Side-chain substitutions in a minibinder directed at a Mucilaginibacter gamma-glutamylcyclotransferase

The site on this gamma-glutamylcyclotransferase from Mucilaginibacter posed a problem of mixed chemistry. It was built largely from loops and short helical stretches, in which carboxylates and backbone carbonyls lay among tyrosines and prolines. A binder had to compensate the polar groups for the water they lost while also fitting against the rings. Predicted structures of the complexes, and the computed quality of their interfaces, supplied every contact and outcome described here; nothing was measured.

Target sequence: MRLIRTSAYLCFYNLMETASAYLFVYGTLLLPTNQFGRYLNVHCKPVASAKFKGRLYDIGEYPGALADDSANTYVYGSIYLMDDASTVLQVLDDYEGIGPNDPLPHEYIRTLLNVETESGSVNCWIYFYALPVDQHHQIPGGDYIQYLSNQSA

Starting binder sequence: DSDESERARRAELRRQAVKLYYRIQRAIKMLREGDNSPEETAEIILKIAILAFKLYRILAQLQ

Here is the predicted structure of the unmutated complex.
């Protein structure tokens, strides 16, 4: 991403970071053994189980998801309400390798998507996989936690 | 169970190490194959060094 002027970049970044207080998580951040998953439990409140139309891939020890309105599959996860979206997202961007100190190309891109809950649609931040997936296996159930559970069976 | 908890902790550290390893490899590829200015080259090298220190710390926890 090409940087514009520093002060304009910081102003725009803050506006984007506060566009939604909701975060949708589908991967390793759901695991209690993940220190950043524990960070979420301290700084966020669980809201609901959710899903979006898309494809989930096993990247190699961790997952990556793509949105795909034409897919017959869903990606399943959980919505969290962040206590301070700007701060939480800065921490998670560093973990996901898309912070200012991370070299290009980035493996993930963070953007907003409406995800489905039992109670309706919620506009959430999501970390989507940003590299080619043709070398990776699609997880057919779209549920990473279920997938890990099945591998230990 | 403490054995199950330790296995899960080590599995998570491995996941994080794999992520850092692939980030480093992609950055090295950009360094070798990219059309980088001297300033861009220096920035990529610094970022690789930071990632390498992060990876080293994780690998030390796995020993």

The 63-residue binder presented two helices to the site. Each mutant was made from the best design so far and compared with it.

1. K19R, in the binder's first helix, was predicted to weaken binding greatly. Lys19 had rested against the target's Tyr62 and formed a salt bridge with Glu96, whereas the mutant could not be placed reliably. Arginine retained the charge, so the difficulty may have lain in fitting its broad guanidinium group into the same arrangement.

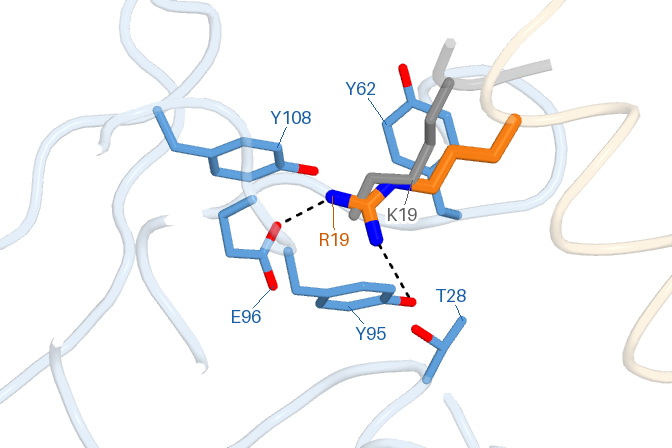
K19R beside target Tyr62, Tyr95 and Glu96, with the old side chain gray, the new one orange and the target's residues blue. The close-ups each come from a single predicted structure, whose polar contacts are dashed; the text follows the consensus of the predictions, so the two can differ.

2. With K54R, in the second helix, the modelled interaction became weaker. Lys54 had paired with the target's Asp94, and no dependable binding geometry emerged with arginine. Positive charge alone was apparently insufficient, and the compact amine may have suited this salt bridge better.

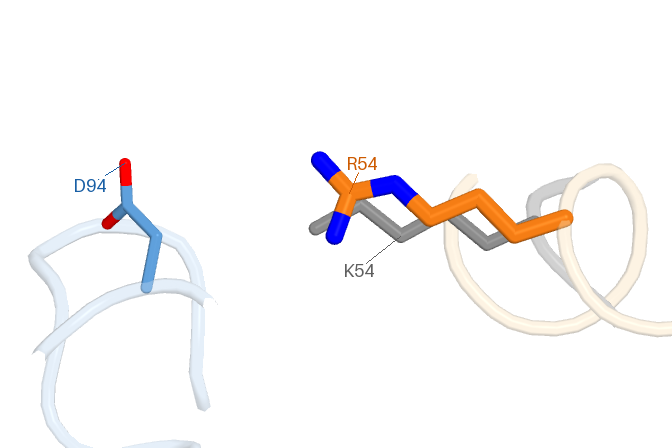
K54R near target Asp94.

3. R23Y caused the modelled interface to deteriorate sharply. Arg23, in the first helix, had donated a hydrogen bond to the backbone of target Tyr95, lain against Gly97 and formed a salt bridge with Asp102. The mutant's placement was uncertain, but a rigid, neutral phenol seemed a poor substitute for a flexible cationic donor.

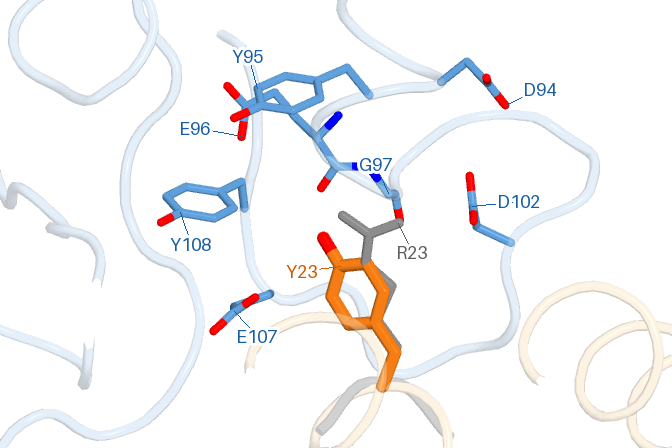
R23Y, laid onto the earlier design's pose, with target Tyr95, Gly97 and Asp102.

4. The substitution K19E was expected to hurt binding severely, and it left no trustworthy model of the complex. In the original arrangement, it would have replaced the salt bridge to target Glu96 with a meeting of negative charges, making repulsion a likely cause.

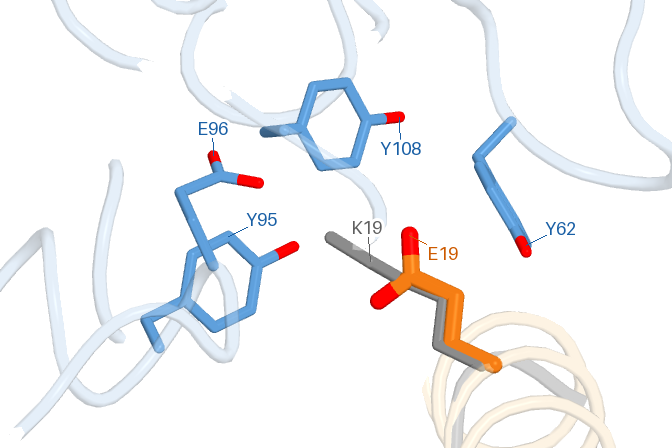
K19E, laid onto the earlier design's pose, with target Tyr62 and Glu96.

5. For R26Y, the modelled interaction was much weaker. Arg26, in the first helix, had stretched across the target's Pro105, Glu107 and Leu131, forming a salt bridge with the glutamate. Tyrosine offered nonpolar surface but no charge, which may explain why the mutant found no well-defined orientation.

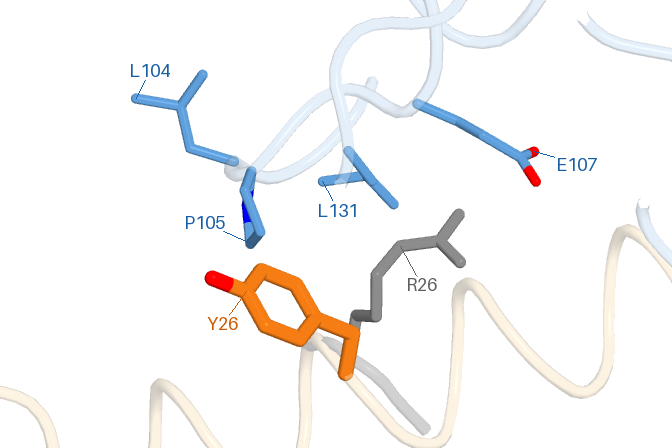
R26Y, laid onto the earlier design's pose, with target Pro105, Glu107 and Leu131.

6. A27L was predicted to weaken binding substantially. The methyl group of Ala27, in the first helix, had sat against the target's Pro103. With leucine the docking became uncertain, suggesting that the helix approached this proline too closely to admit a larger group.

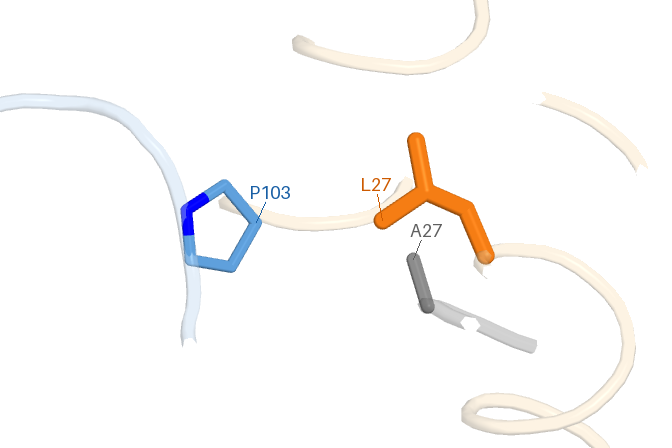
A27L beside target Pro103.

7. A8L left the modelled interface about as good as before. Alanine and leucine both touched the target's Thr33 from near the start of the first helix. This peripheral position seemed to have room for extra bulk but little use for it, and Ala8 was kept.

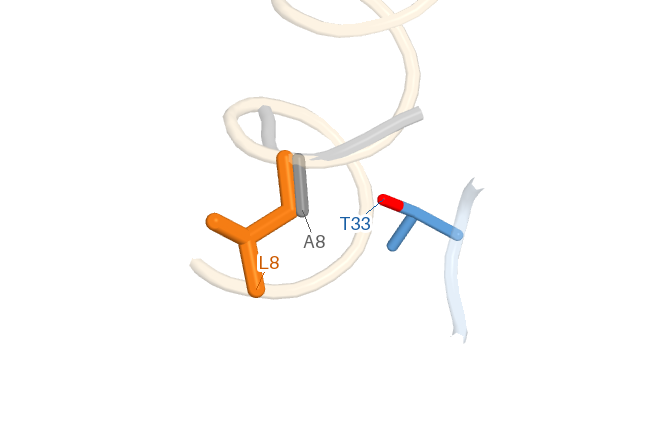
A8L beside target Thr33.

8. With K19I, predicted binding was essentially unchanged. The binder, however, adopted a different pose, in which Ile19 met the target's Leu131 in place of Tyr62 and Glu96. A nonpolar side chain thus supported an alternative arrangement, without showing that it could replace lysine in the original one. The starting sequence remained the best design so far.

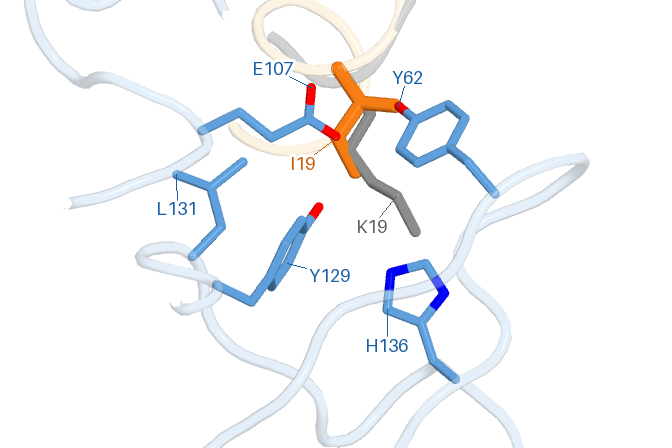
K19I, with the old binder laid onto the new pose, near target Tyr62, Glu107 and Leu131.

9. R26N made the modelled interface far poorer, and the binder's position could not be established. Asparagine was polar, but neutral and much shorter than arginine. Together with the tyrosine mutant, it suggested that the patch formed by target Pro105, Glu107 and Leu131 favored a long side chain ending in a positive charge.

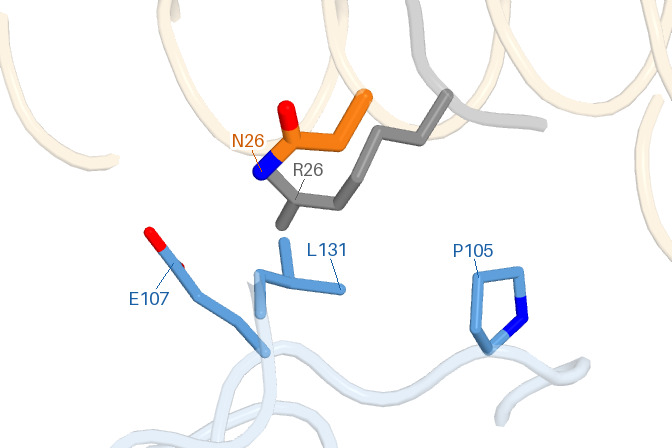
R26N with target Pro105, Glu107 and Leu131.

10. E12W was expected to hurt binding considerably. Glu12, in the first helix, had contacted the target's Thr33 and Asn34 and hydrogen-bonded to the latter. No reliable complex was obtained with tryptophan, whose bulky indole probably fitted this polar loop poorly and lacked the carboxylate's capacity to accept hydrogen bonds.

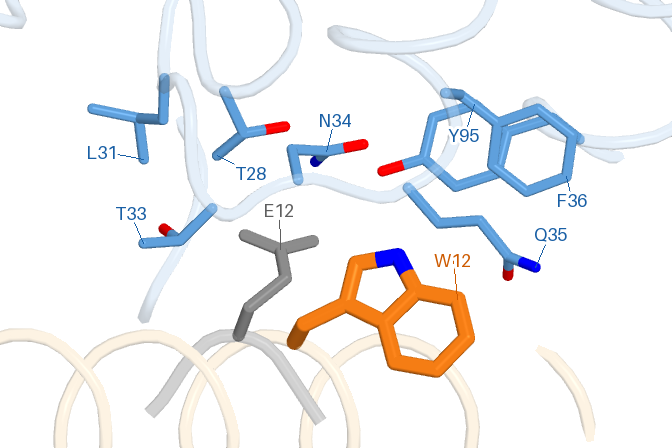
E12W with target Thr33, Asn34 and Gln35.

11. E12D was predicted to strengthen binding. Asp12 gave up the contact with target Thr33 and the hydrogen bond to Asn34, but stayed against Asn34 and bonded to the backbone of Gln35. Nearby, binder Arg15 gained contacts with Thr28 and Tyr62, and binder Gln16 formed a hydrogen bond to Gln35. Shortening the acid by one methylene may have let the helix settle more closely. This mutant became the best design so far.

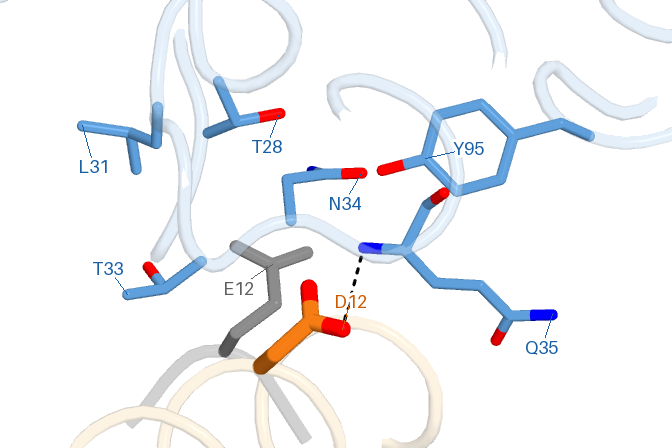
E12D with target Thr33, Asn34 and Gln35.

12. With M30V, the modelled interface improved. Both side chains, late in the first helix, only grazed the target's Leu104 and Pro105, and binder Arg26 lost its close packing against Glu107. These contacts did not explain the gain. Val30 was carried forward alongside Asp12.

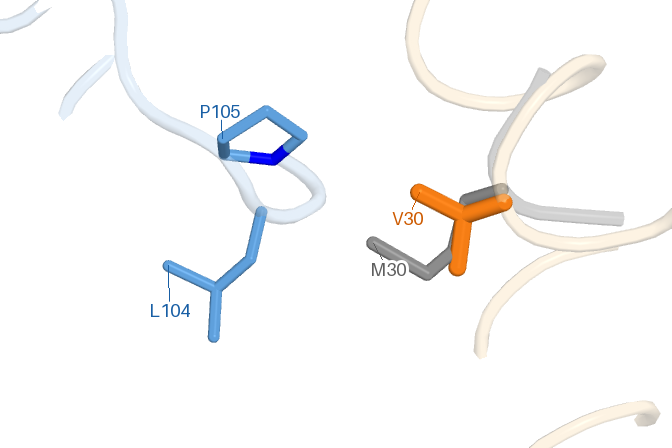
M30V near target Leu104 and Pro105.

13. For Y22R, the modelled interaction became much stronger. Tyr22, in the first helix, had made no consistent contact with the target. Arg22 hydrogen-bonded to the backbone of Gly60 and to Tyr62, and also lay against that tyrosine. Elsewhere, binder Lys19 gained contact with Tyr95, while Val18 and Arg26 again fitted against Glu61 and Glu107, respectively. The reach and multiple donors of arginine appeared to turn an idle position into an anchor, and the substitution joined the best design so far.

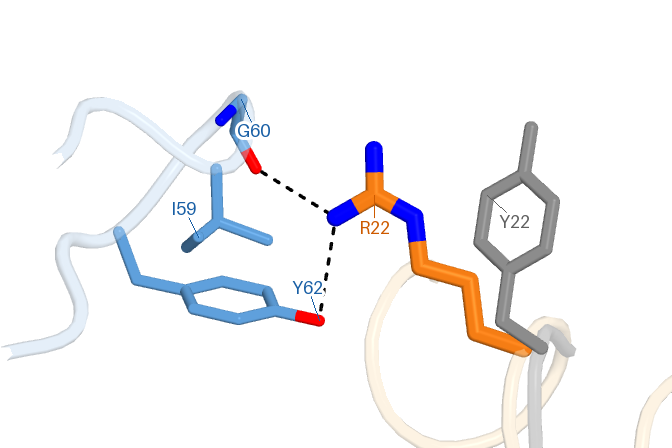
Y22R with target Ile59, Gly60 and Tyr62.

14. R22H was predicted to weaken binding markedly. His22 merely brushed the target's Tyr62, the hydrogen bonds made by arginine disappeared, and binder Lys19 lost contact with Tyr95. Like the original tyrosine, histidine carried its polar atoms on a ring and probably could not deliver them to this loop. Arg22 was retained.

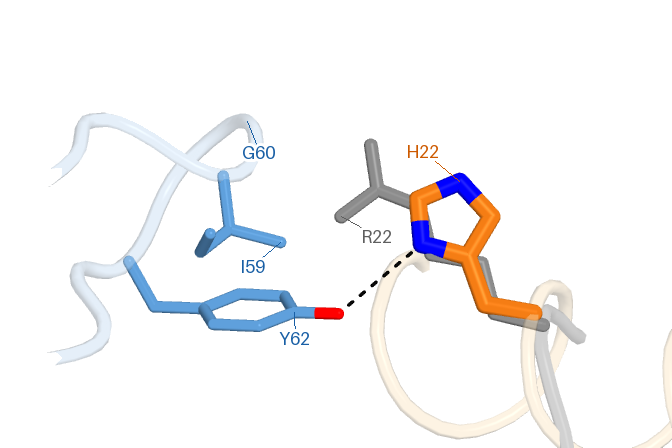
R22H with target Ile59, Gly60 and Tyr62.

15. K47N, in the second helix, led to a large deterioration of the modelled interface. Lys47 had lain along the target's Asn101 and Pro103, whereas Asn47 reached only the proline. Binder Arg23 exchanged its hydrogen bond to the Tyr95 backbone for a salt bridge with Asp102, an interaction that had lapsed since the starting design, and binder Leu51 lost Pro103. The length of lysine, and perhaps its charge near an acidic loop, seemed to help hold these neighbors in register.

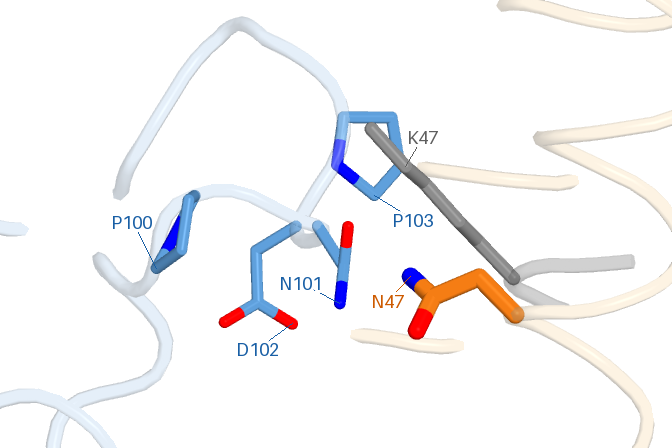
K47N with target Asn101, Asp102 and Pro103.

16. With R23E, the modelled interaction weakened drastically. Arg23 had still been bonded to the backbone of target Tyr95 and in contact with Gly97, but the mutant had no credible docked structure. A carboxylate could not donate to a backbone carbonyl and would have faced an acidic region. As with tyrosine here, the result pointed to a need for a cationic donor.

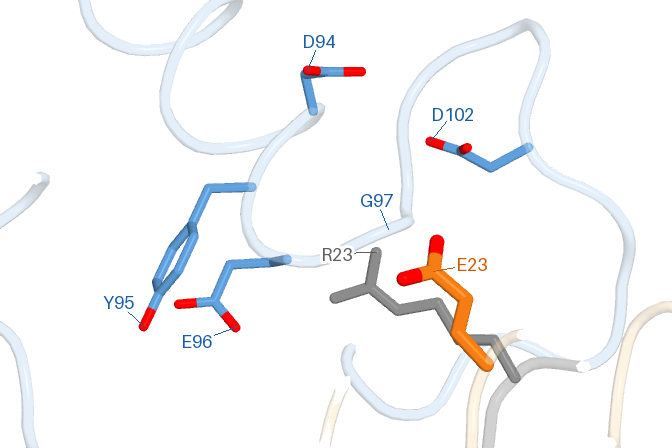
R23E with target Tyr95, Gly97 and Asp102.

17. L51F, in the second helix, was expected to hurt binding greatly. Phe51 touched the target's Pro103, as leucine had, but binder Ala27 lost that proline and binder Lys54 lost its salt bridge with Asp94. A new hydrogen bond from binder Arg22 to the Ile59 backbone did not compensate. The larger ring may have wedged the helices away from their other partners.

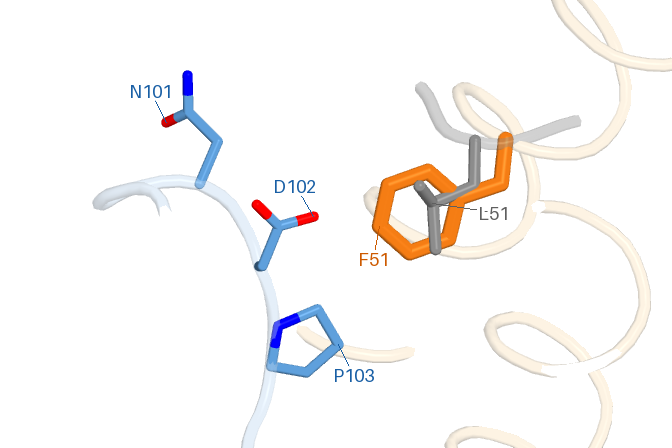
L51F with target Asn101, Asp102 and Pro103.

18. V30A made no appreciable difference to predicted binding. Alanine, like valine, had only marginal contact with the target's Leu104 and Pro105, so valine's branching appeared to contribute little there. Val30 was kept.

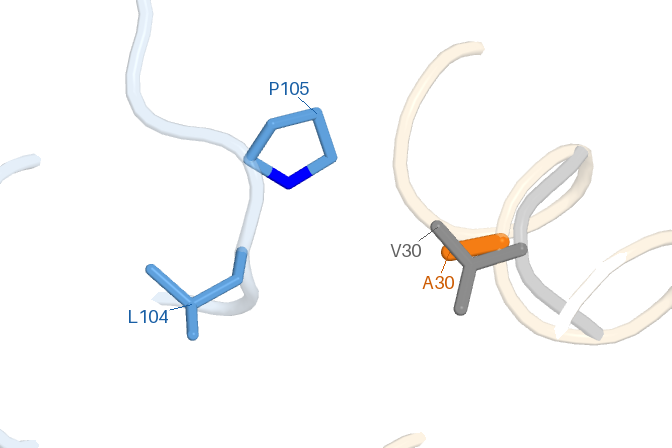
V30A near target Leu104 and Pro105.

The best design overall was that of mutant 13, carrying E12D/Y22R/M30V. Its interface was modelled with confidence, and its predicted binding was far stronger than that of the starting design.

Final binder sequence: DSDESERARRADLRRQAVKLYRRIQRAIKVLREGDNSPEETAEIILKIAILAFKLYRILAQLQ

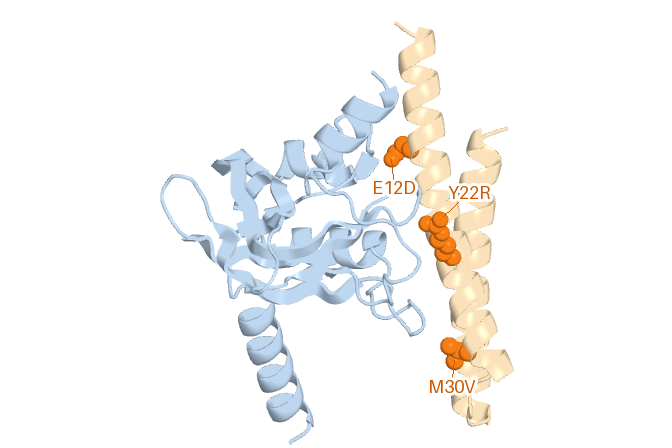
The final complex, with the target pale blue, the binder pale orange and the side chains changed by E12D/Y22R/M30V as orange spheres.

Taken together, the predictions favored long, basic binder side chains with specific partners on the target: Arg22 at Gly60 and Tyr62, Arg23 at the Tyr95 backbone, and Arg26 at Glu107 and its nonpolar neighbors. Lysine was preferred to arginine at binder positions 19 and 54, opposite Glu96 and Asp94, although isoleucine at 19 gave a comparable result in another pose. Around the target's Pro103, the models favored a small Ala27, an aliphatic Leu51 and a long Lys47. At Asn34 and Gln35, they favored the short acid Asp12. Binder position 8 accepted alanine or leucine, and position 30 did better with valine than methionine, with alanine about equal to valine. The changes to avoid, by these predictions, were acids at binder positions 19 and 23, rings or shorter neutral side chains in place of the anchoring arginines and Lys47, and added bulk at positions 12, 27 and 51.